Biochemist: The target is a putative 3-methyladenine DNA glycosylase from Synechococcales, possibly just one domain of it.

Target sequence: MAPDLIGCLLIKQQPNHKPLWGVIVETEAYSESEPACHGYKKRTPKNETLFGPPGRFYIYLCYGMYYCVNVVTDKANWANGVLLRSIALPNEDERIASGPGLLAKRFGFNLEHDKYLITAEKMFWLAESTSAIKMKEVINTTRVGVSKAKDLPWRWYLQNSRSVSKRAKGDRCPPISQAWKPTLKES

Starting minibinder, 64 residues: SQMERLVRLLKKAFKKYNGDRLKVSRAITNIGFAEVRRTKSRDYVKDFDRLYDALDAEFKKLLQ

Predicted complex (target, then binder):
Amino acid sequence: MAPDLIGCLLIKQQPNHKPLWGVIVETEAYSESEPACHGYKKRTPKNETLFGPPGRFYIYLCYGMYYCVNVVTDKANWANGVLLRSIALPNEDERIASGPGLLAKRFGFNLEHDKYLITAEKMFWLAESTSAIKMKEVINTTRVGVSKAKDLPWRWYLQNSRSVSKRAKGDRCPPISQAWKPTLKES
Amino acid sequence: SQMERLVRLLKKAFKKYNGDRLKVSRAITNIGFAEVRRTKSRDYVKDFDRLYDALDAEFKKLLQ
Repeated sequence: MAPDLIGCLLIKQQPNHKPLWGVIVETEAYSESEPACHGYKKRTPKNETLFGPPGRFYIYLCYGMYYCVNVVTDKANWANGVLLRSIALPNEDERIASGPGLLAKRFGFNLEHDKYLITAEKMFWLAESTSAIKMKEVINTTRVGVSKAKDLPWRWYLQNSRSVSKRAKGDRCPPISQAWKPTLKES
Repeated sequence: SQMERLVRLLKKAFKKYNGDRLKVSRAITNIGFAEVRRTKSRDYVKDFDRLYDALDAEFKKLLQ
């Protein structure tokens, strides 16, 4: 589920390198039951992965310009997914992966990774959070850039992270001195 | 000790994967994150890097 991924690690490891990793700080949910989902009323070759088994990446090229990385959830033959929107990487610019296109670029995702099983036996996988993130620290709000089903509260982000791509109305970006960082553990 | 326990896990992964560099390195990554999470590390980036480097050094000894 989309909020359960907040605080989880996205990990990429190539041969002879230390892992590249970051903390997921912003997610969105999509369901085949609502019109903003790629699988709404239509199953096509381009969205076939979204209808496949859960625990795989679903990747598509958005606007011909950038890749969007989704995690397939629920049962096979149901189009449900979680879009990864922002990741906080330690020891890098806090905005390096703020937004779906930027995070896909930083991690090197492309269409070759569509349908990849999310496992350490592959290049990319997910791991449980190294620290507890409490639900009170997570903002639930509406999704970014959807033209339909605009009122669904199916976007979640870590409130005190400066790596979040877009904040809800009235939620101001925290100052650097007070911001949550992937290099510090919440006491 | 902590390191003795982690090295035992490394040796099990080494045997499981017949010393395959990529698969053992990914096992080291997972061992490191699991330990940082288990100990509730105050600086999990620094602690992960320390554990990874130590276990990678032990892995290189096993490859000799």

Where is the site?

Structural biologist: The binder's second and third helices lie across target strands bearing Leu9, Ile11, Trp21 and Trp125, and reach the surrounding loops, including Gln13 to Pro19. All structures and binding effects here are computed, not measured.

Biochemist: The first mutant of the binder has L22M and S41Q. What happens?

Structural biologist: Leu22, in helix 2, rests on target Pro15, while loop residue Ser41 has no stable contact. Predicted binding is reduced. Met22 touches target Gln14 and Pro15, Gln41 finds no partner, and binder Arg37 loses its salt bridge to target Glu128. Either swap could be responsible, and the starting design stays.

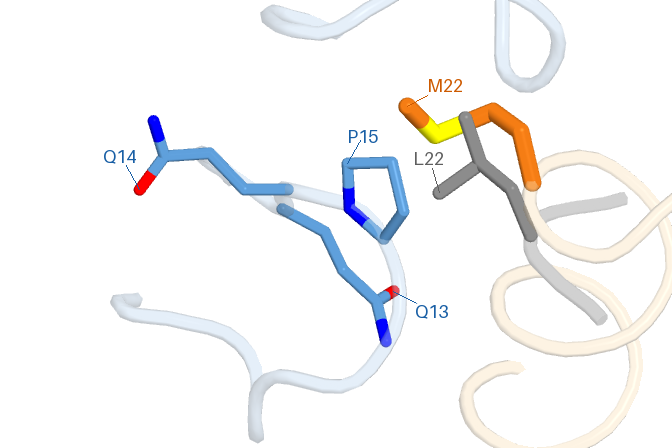
L22M near target Gln13, Gln14 and Pro15, with the old side chain gray, the new one orange and target residues blue. The close-ups each come from a single predicted structure, whose polar contacts are dashed; a bond that most other predictions lack is treated as absent in the text.

Biochemist: What about D53W?

Structural biologist: Asp53, in helix 3, forms a salt bridge with target Lys18. This mutant is a poorer predicted binder. Trp53 lies against the lysine instead, and despite some added packing, binder Arg26 and Tyr52 lose hydrogen bonds to target Gln13. The bulky ring may shift the neighbouring contacts.

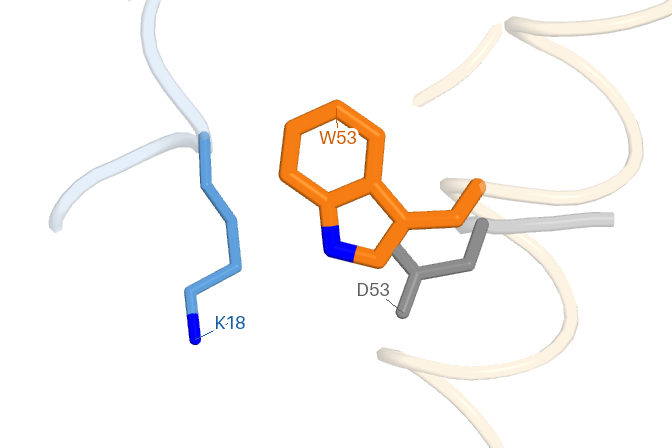
D53W beside target Lys18.

Biochemist: And S25T, R26S and R42E together?

Structural biologist: In helix 2, Ser25 grazes target Gln13, and Arg26 hydrogen-bonds to the backbone of target Gln13, Glu121 and Lys122. Loop residue Arg42 brushes target Leu184 and Lys185. Predicted binding is improved, making this the best design so far.

Thr25 packs on target Gln13 and Pro15 and hydrogen-bonds to the Asn16 backbone. Ser26 bonds to the backbone of target Ala120 and touches Trp125, while Glu42 remains peripheral. A smaller residue at 26 may let the helix settle closer, but no single swap can take the credit.

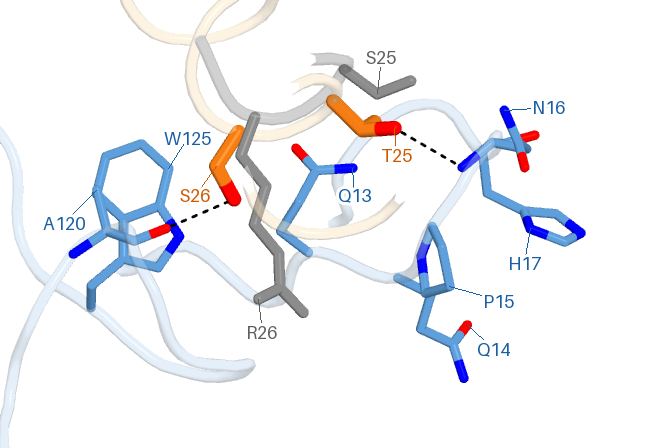
R26S and S25T with target Gln13 to His17, Ala120 and Trp125.

Biochemist: On that background, how do L22N, S41L and D49E fare?

Structural biologist: Leu22 now contacts target Gln13, Gln14, Pro15 and Lys122. Ser41 just reaches target Leu184, and Asp49, in helix 3, just reaches Lys18. The combination is predicted to be very damaging, with no reliable bound arrangement. Losing leucine's nonpolar packing is a plausible cause, though the other swaps may contribute.

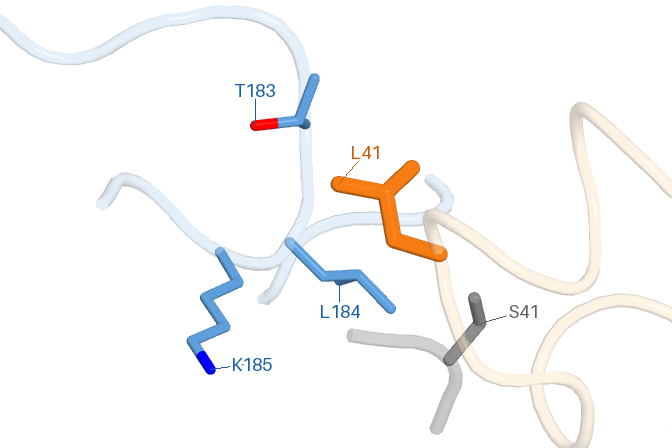
S41L, overlaid on the earlier design's pose, near target Thr183, Leu184 and Lys185.

Biochemist: What do Y44K and F48M do?

Structural biologist: Both sit in helix 3. Tyr44 lies against target Trp21, Thr130 and Pro182 to Leu184, and hydrogen-bonds to the Pro182 backbone. Phe48 covers target Pro19. Predicted binding is reduced. Lys44 keeps only Thr130, Met48 hardly reaches Pro19, and binder Val45 leaves target Trp21. Flat rings probably cover these tryptophan and proline surfaces better than flexible chains do.

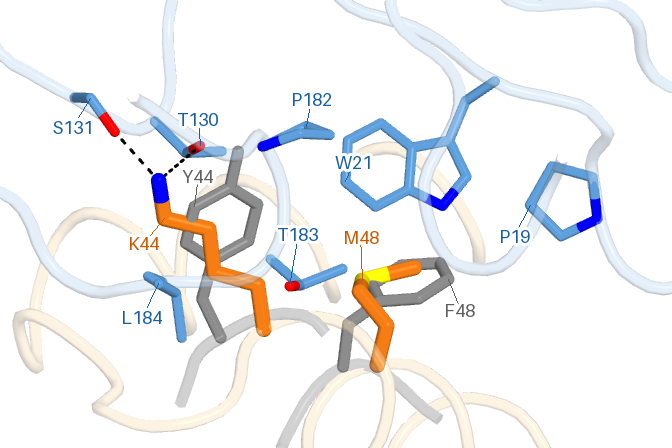
Y44K and F48M with target Pro19, Trp21, Thr130 and Pro182 to Leu184.

Biochemist: And V45Y?

Structural biologist: Val45, in helix 3, nestles against target Trp21, Pro90 and Thr183. The tyrosine mutant is a poorer predicted binder. It keeps those partners and adds target Asn91, but binder Tyr44 loses target Pro182 and Thr183. The larger side chain seems to gain its contact at its neighbour's expense.

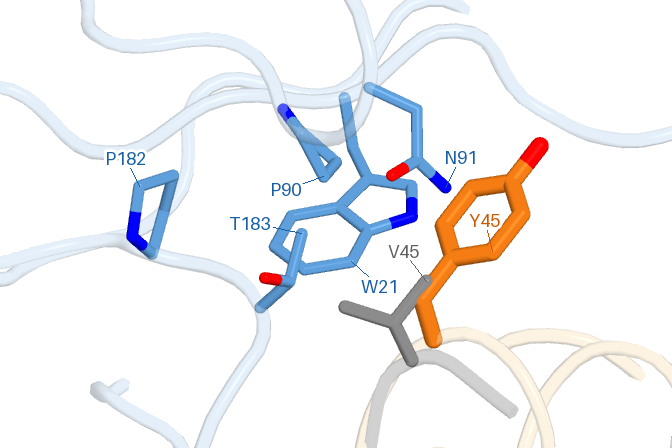
V45Y among target Trp21, Pro90, Asn91, Pro182 and Thr183.

Biochemist: How does Y52Q do?

Structural biologist: Tyr52, further along helix 3, packs along target His17, Lys18 and Pro19 and hydrogen-bonds to the His17 backbone. Predicted binding is greatly reduced. Gln52 retains only Lys18, and binder Tyr17, Ser26 and Tyr44 lose contacts too. Glutamine can form hydrogen bonds, but presumably cannot replace the ring's broad fit against this loop.

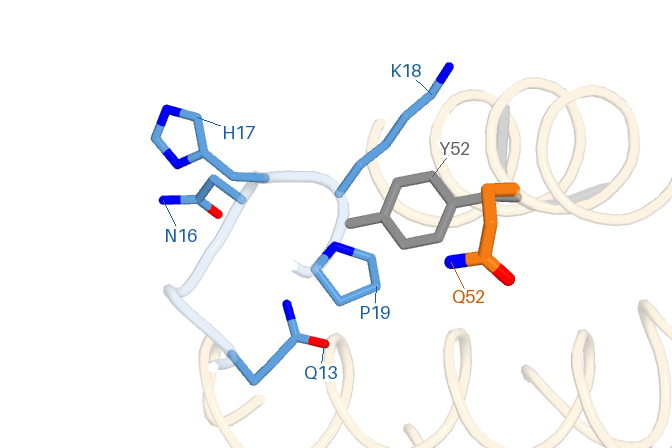
Y52Q beside target Gln13 and Asn16 to Pro19.

Biochemist: What about R37L, F48D and F59L?

Structural biologist: Arg37, in helix 2, lies along target Glu128 to Thr130, holding Glu128 by a salt bridge and a backbone hydrogen bond. Phe48 covers target Pro19, and Phe59, in helix 3, skims Asn16. This is a far poorer predicted binder, and no dependable complex emerges. Removing a charge pair and putting a carboxylate against proline could both be costly, but their effects cannot be separated here.

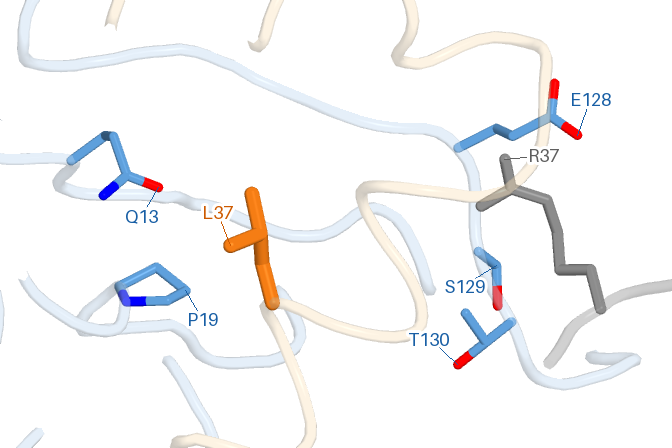
R37L, overlaid on the earlier design's pose, with target Glu128, Ser129 and Thr130.

Biochemist: Back at position 53, what does D53I do?

Structural biologist: It replaces the aspartate paired with target Lys18. The swap is predicted to be tolerated, with little change, so the best design so far keeps Asp53. Ile53 makes no lasting contact, while binder Asp56 gains a hydrogen bond to target Asn16. The salt bridge looks dispensable, which suggests that tryptophan's problem is its bulk.

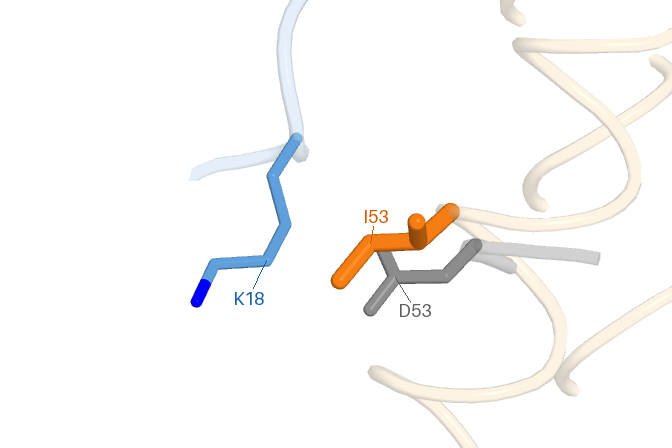
D53I beside target Lys18.

Biochemist: And K23E?

Structural biologist: Lys23, in helix 2, leans on target Glu121. Predicted binding is sharply reduced. Glu23 still touches Glu121, but binder Arg37 loses target Thr130 and Tyr44 loses Pro182. Repulsion between the two carboxylates may unsettle the wider interface.

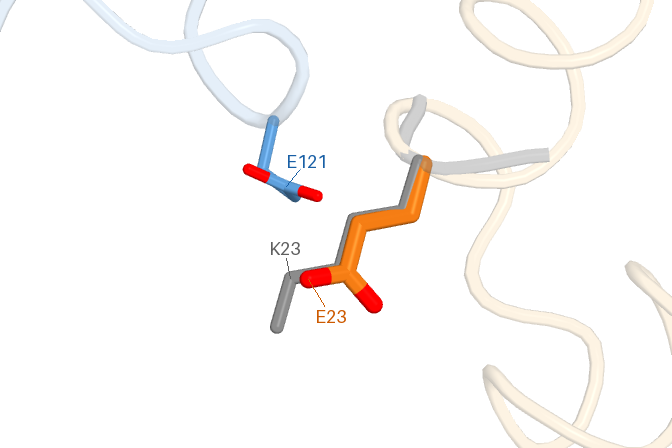
K23E beside target Glu121.

Biochemist: What comes of N30M with F33N?

Structural biologist: Both are in helix 2. Asn30 touches target Trp125, and Phe33 sits on target Leu9, Ile11, Trp21 and Thr130. The pair is predicted to be severely damaging, leaving the binder without a convincing placement. A small polar amide is a poor match for that hydrophobic patch, so I suspect F33N, although N30M may share the blame.

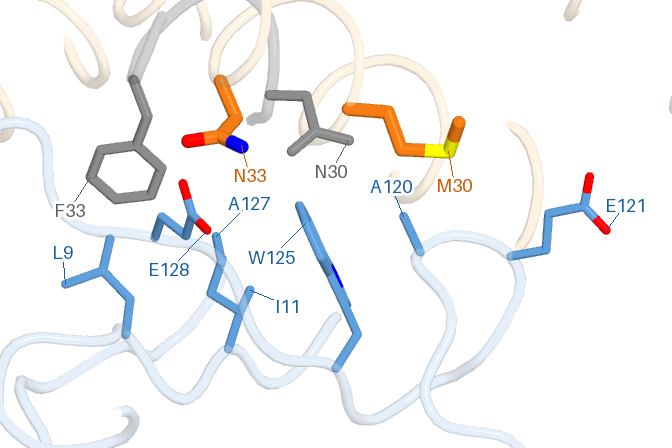
F33N and N30M near target Leu9, Ile11, Trp125 and Glu128.

Biochemist: How about R37V alone?

Structural biologist: That changes the arginine spanning target Glu128 to Thr130. The result is a poorer predicted binder. Val37 touches only Thr130. Short and uncharged, it can supply neither the salt bridge nor the side-chain hydrogen bond, which probably explains the loss and fits the earlier mutant containing R37L.

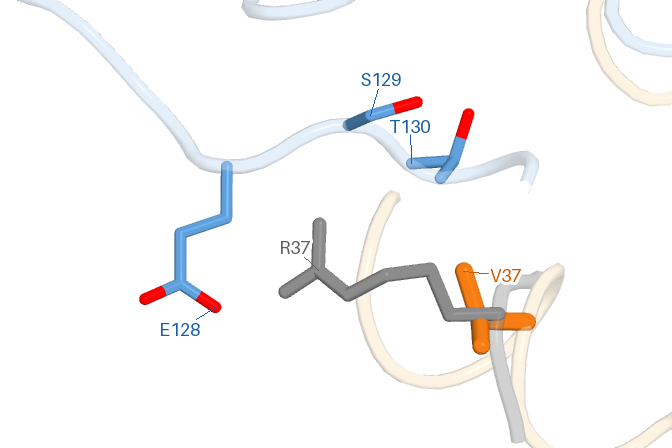
R37V with target Glu128, Ser129 and Thr130.

Biochemist: And T29L?

Structural biologist: Thr29, in helix 2, fits against target Pro19 and Trp125 and hydrogen-bonds to Gln13. Predicted binding is drastically reduced, and the mutant has no trustworthy docked position. Leucine lacks the hydroxyl and is probably too large for this space.

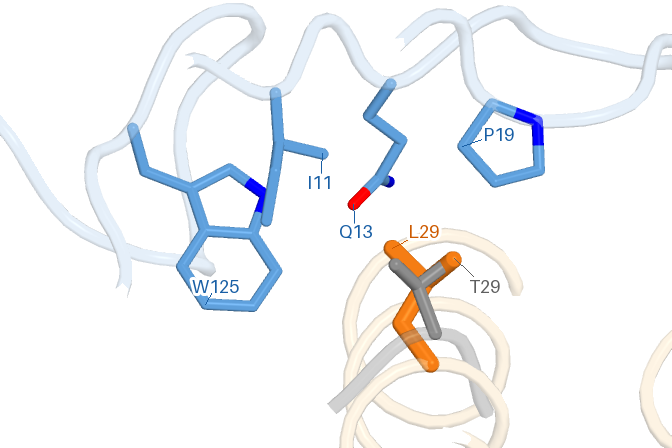
T29L among target Ile11, Gln13, Pro19 and Trp125.

Biochemist: What about T25S, which restores the starting residue?

Structural biologist: Thr25 touches target Gln13 and Pro15 and bonds to the Asn16 backbone. The swap is predicted to be advantageous and joins the best design so far. Ser25 gives up Pro15 but keeps the hydrogen bond. Binder Tyr52 regains its bond to target Gln13, and Asp49 and Phe59 pack on target Lys18 and Asn16, respectively. Dropping the methyl may let the loop fit better, and the earlier triple mutant's gain probably comes from R26S, R42E or both.

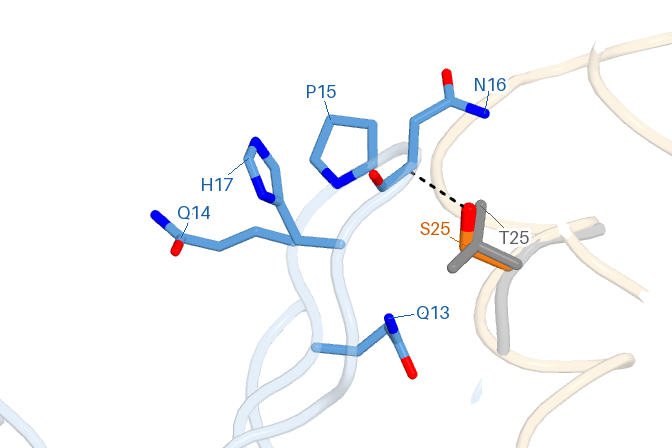
T25S beside target Gln13 to His17.

Biochemist: What does L9K do?

Structural biologist: The binder's Leu9, in helix 1, has no persistent target contact. Predicted binding is essentially unchanged, and the swap is not kept. Lys9 also stays clear of the target, as expected away from the interface. Binder Arg37 gains a salt bridge to target Glu128, with no evident link to the swap.

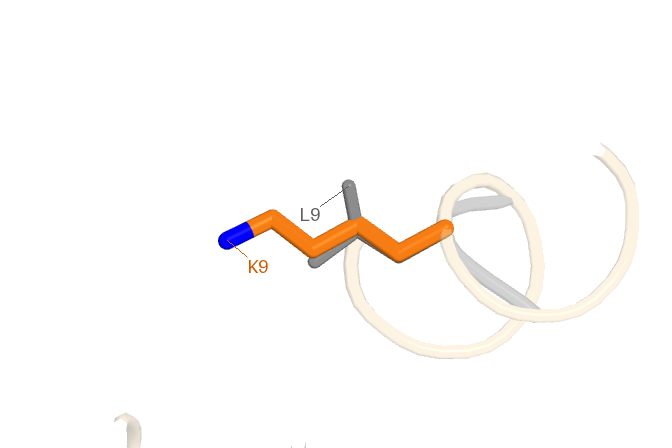
L9K, with no target residue close enough to be drawn.

Biochemist: And G32A with V36T?

Structural biologist: Both lie in helix 2, and neither residue consistently touches the target at this stage. The mutant is a better predicted binder, and both swaps are kept. Ala32 makes no contact and Thr36 only grazes target Thr130. Elsewhere, binder Tyr17 hydrogen-bonds to target Glu121, Arg21 packs on Asn16 and Arg37 on Glu128, while Tyr44 and Phe59 each lose a contact. Alanine may steady the helix better than glycine, but the contacts do not settle the cause.

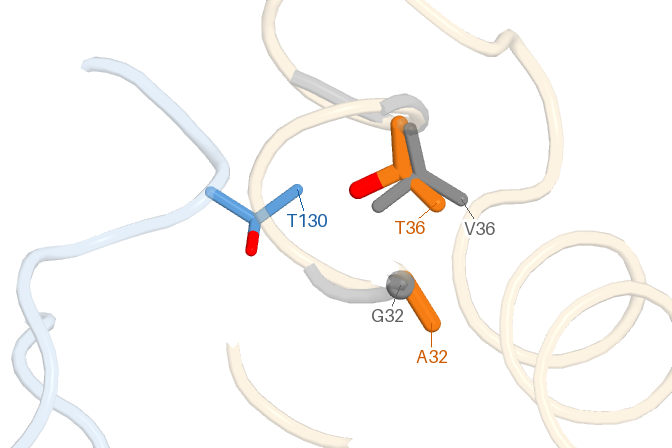
V36T and G32A near target Thr130.

Biochemist: Which design is best overall?

Structural biologist: That last mutant, which differs from the start by R26S, G32A, V36T and R42E. It is a far better predicted binder, with a confidently modelled interface.

Final sequence: SQMERLVRLLKKAFKKYNGDRLKVSSAITNIAFAETRRTKSEDYVKDFDRLYDALDAEFKKLLQ

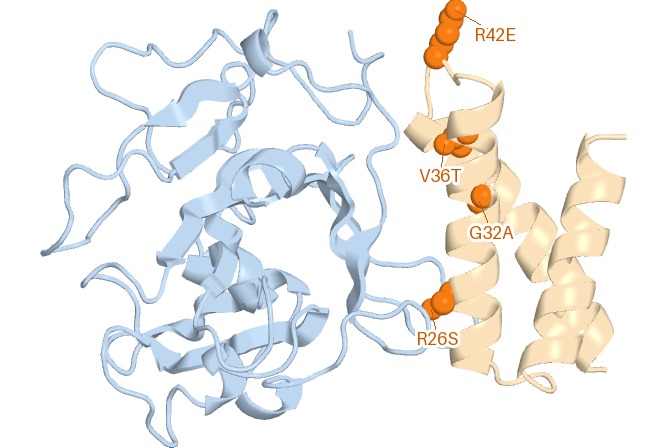
The final complex, with the target pale blue, the binder pale orange and side chains that differ from the start as orange spheres.

Biochemist: So what does this target want from a binder?

Structural biologist: The predictions favor aromatic cover for its nonpolar surfaces: binder Phe33 over target Leu9, Ile11 and Trp21, Tyr44 against Trp21 and Pro182, and Phe48 and Tyr52 around Pro19. Of these, only Tyr52 is changed in isolation. Binder Leu22 also seems worth keeping against target Pro15.

Between those contacts, they favor compact side chains: binder Ser25 and Thr29 offering hydroxyls to the target's Gln13 loop, Val45 beside target Trp21, and probably Ser26 near target Ala120. Positive charges suit binder positions 23 and 37, facing target Glu121 and Glu128, whereas the Asp53 salt bridge appears optional. They disfavor an acid at 23, a short nonpolar residue at 37, loss of the aromatic rings, and extra bulk such as Leu29, Tyr45 or Trp53.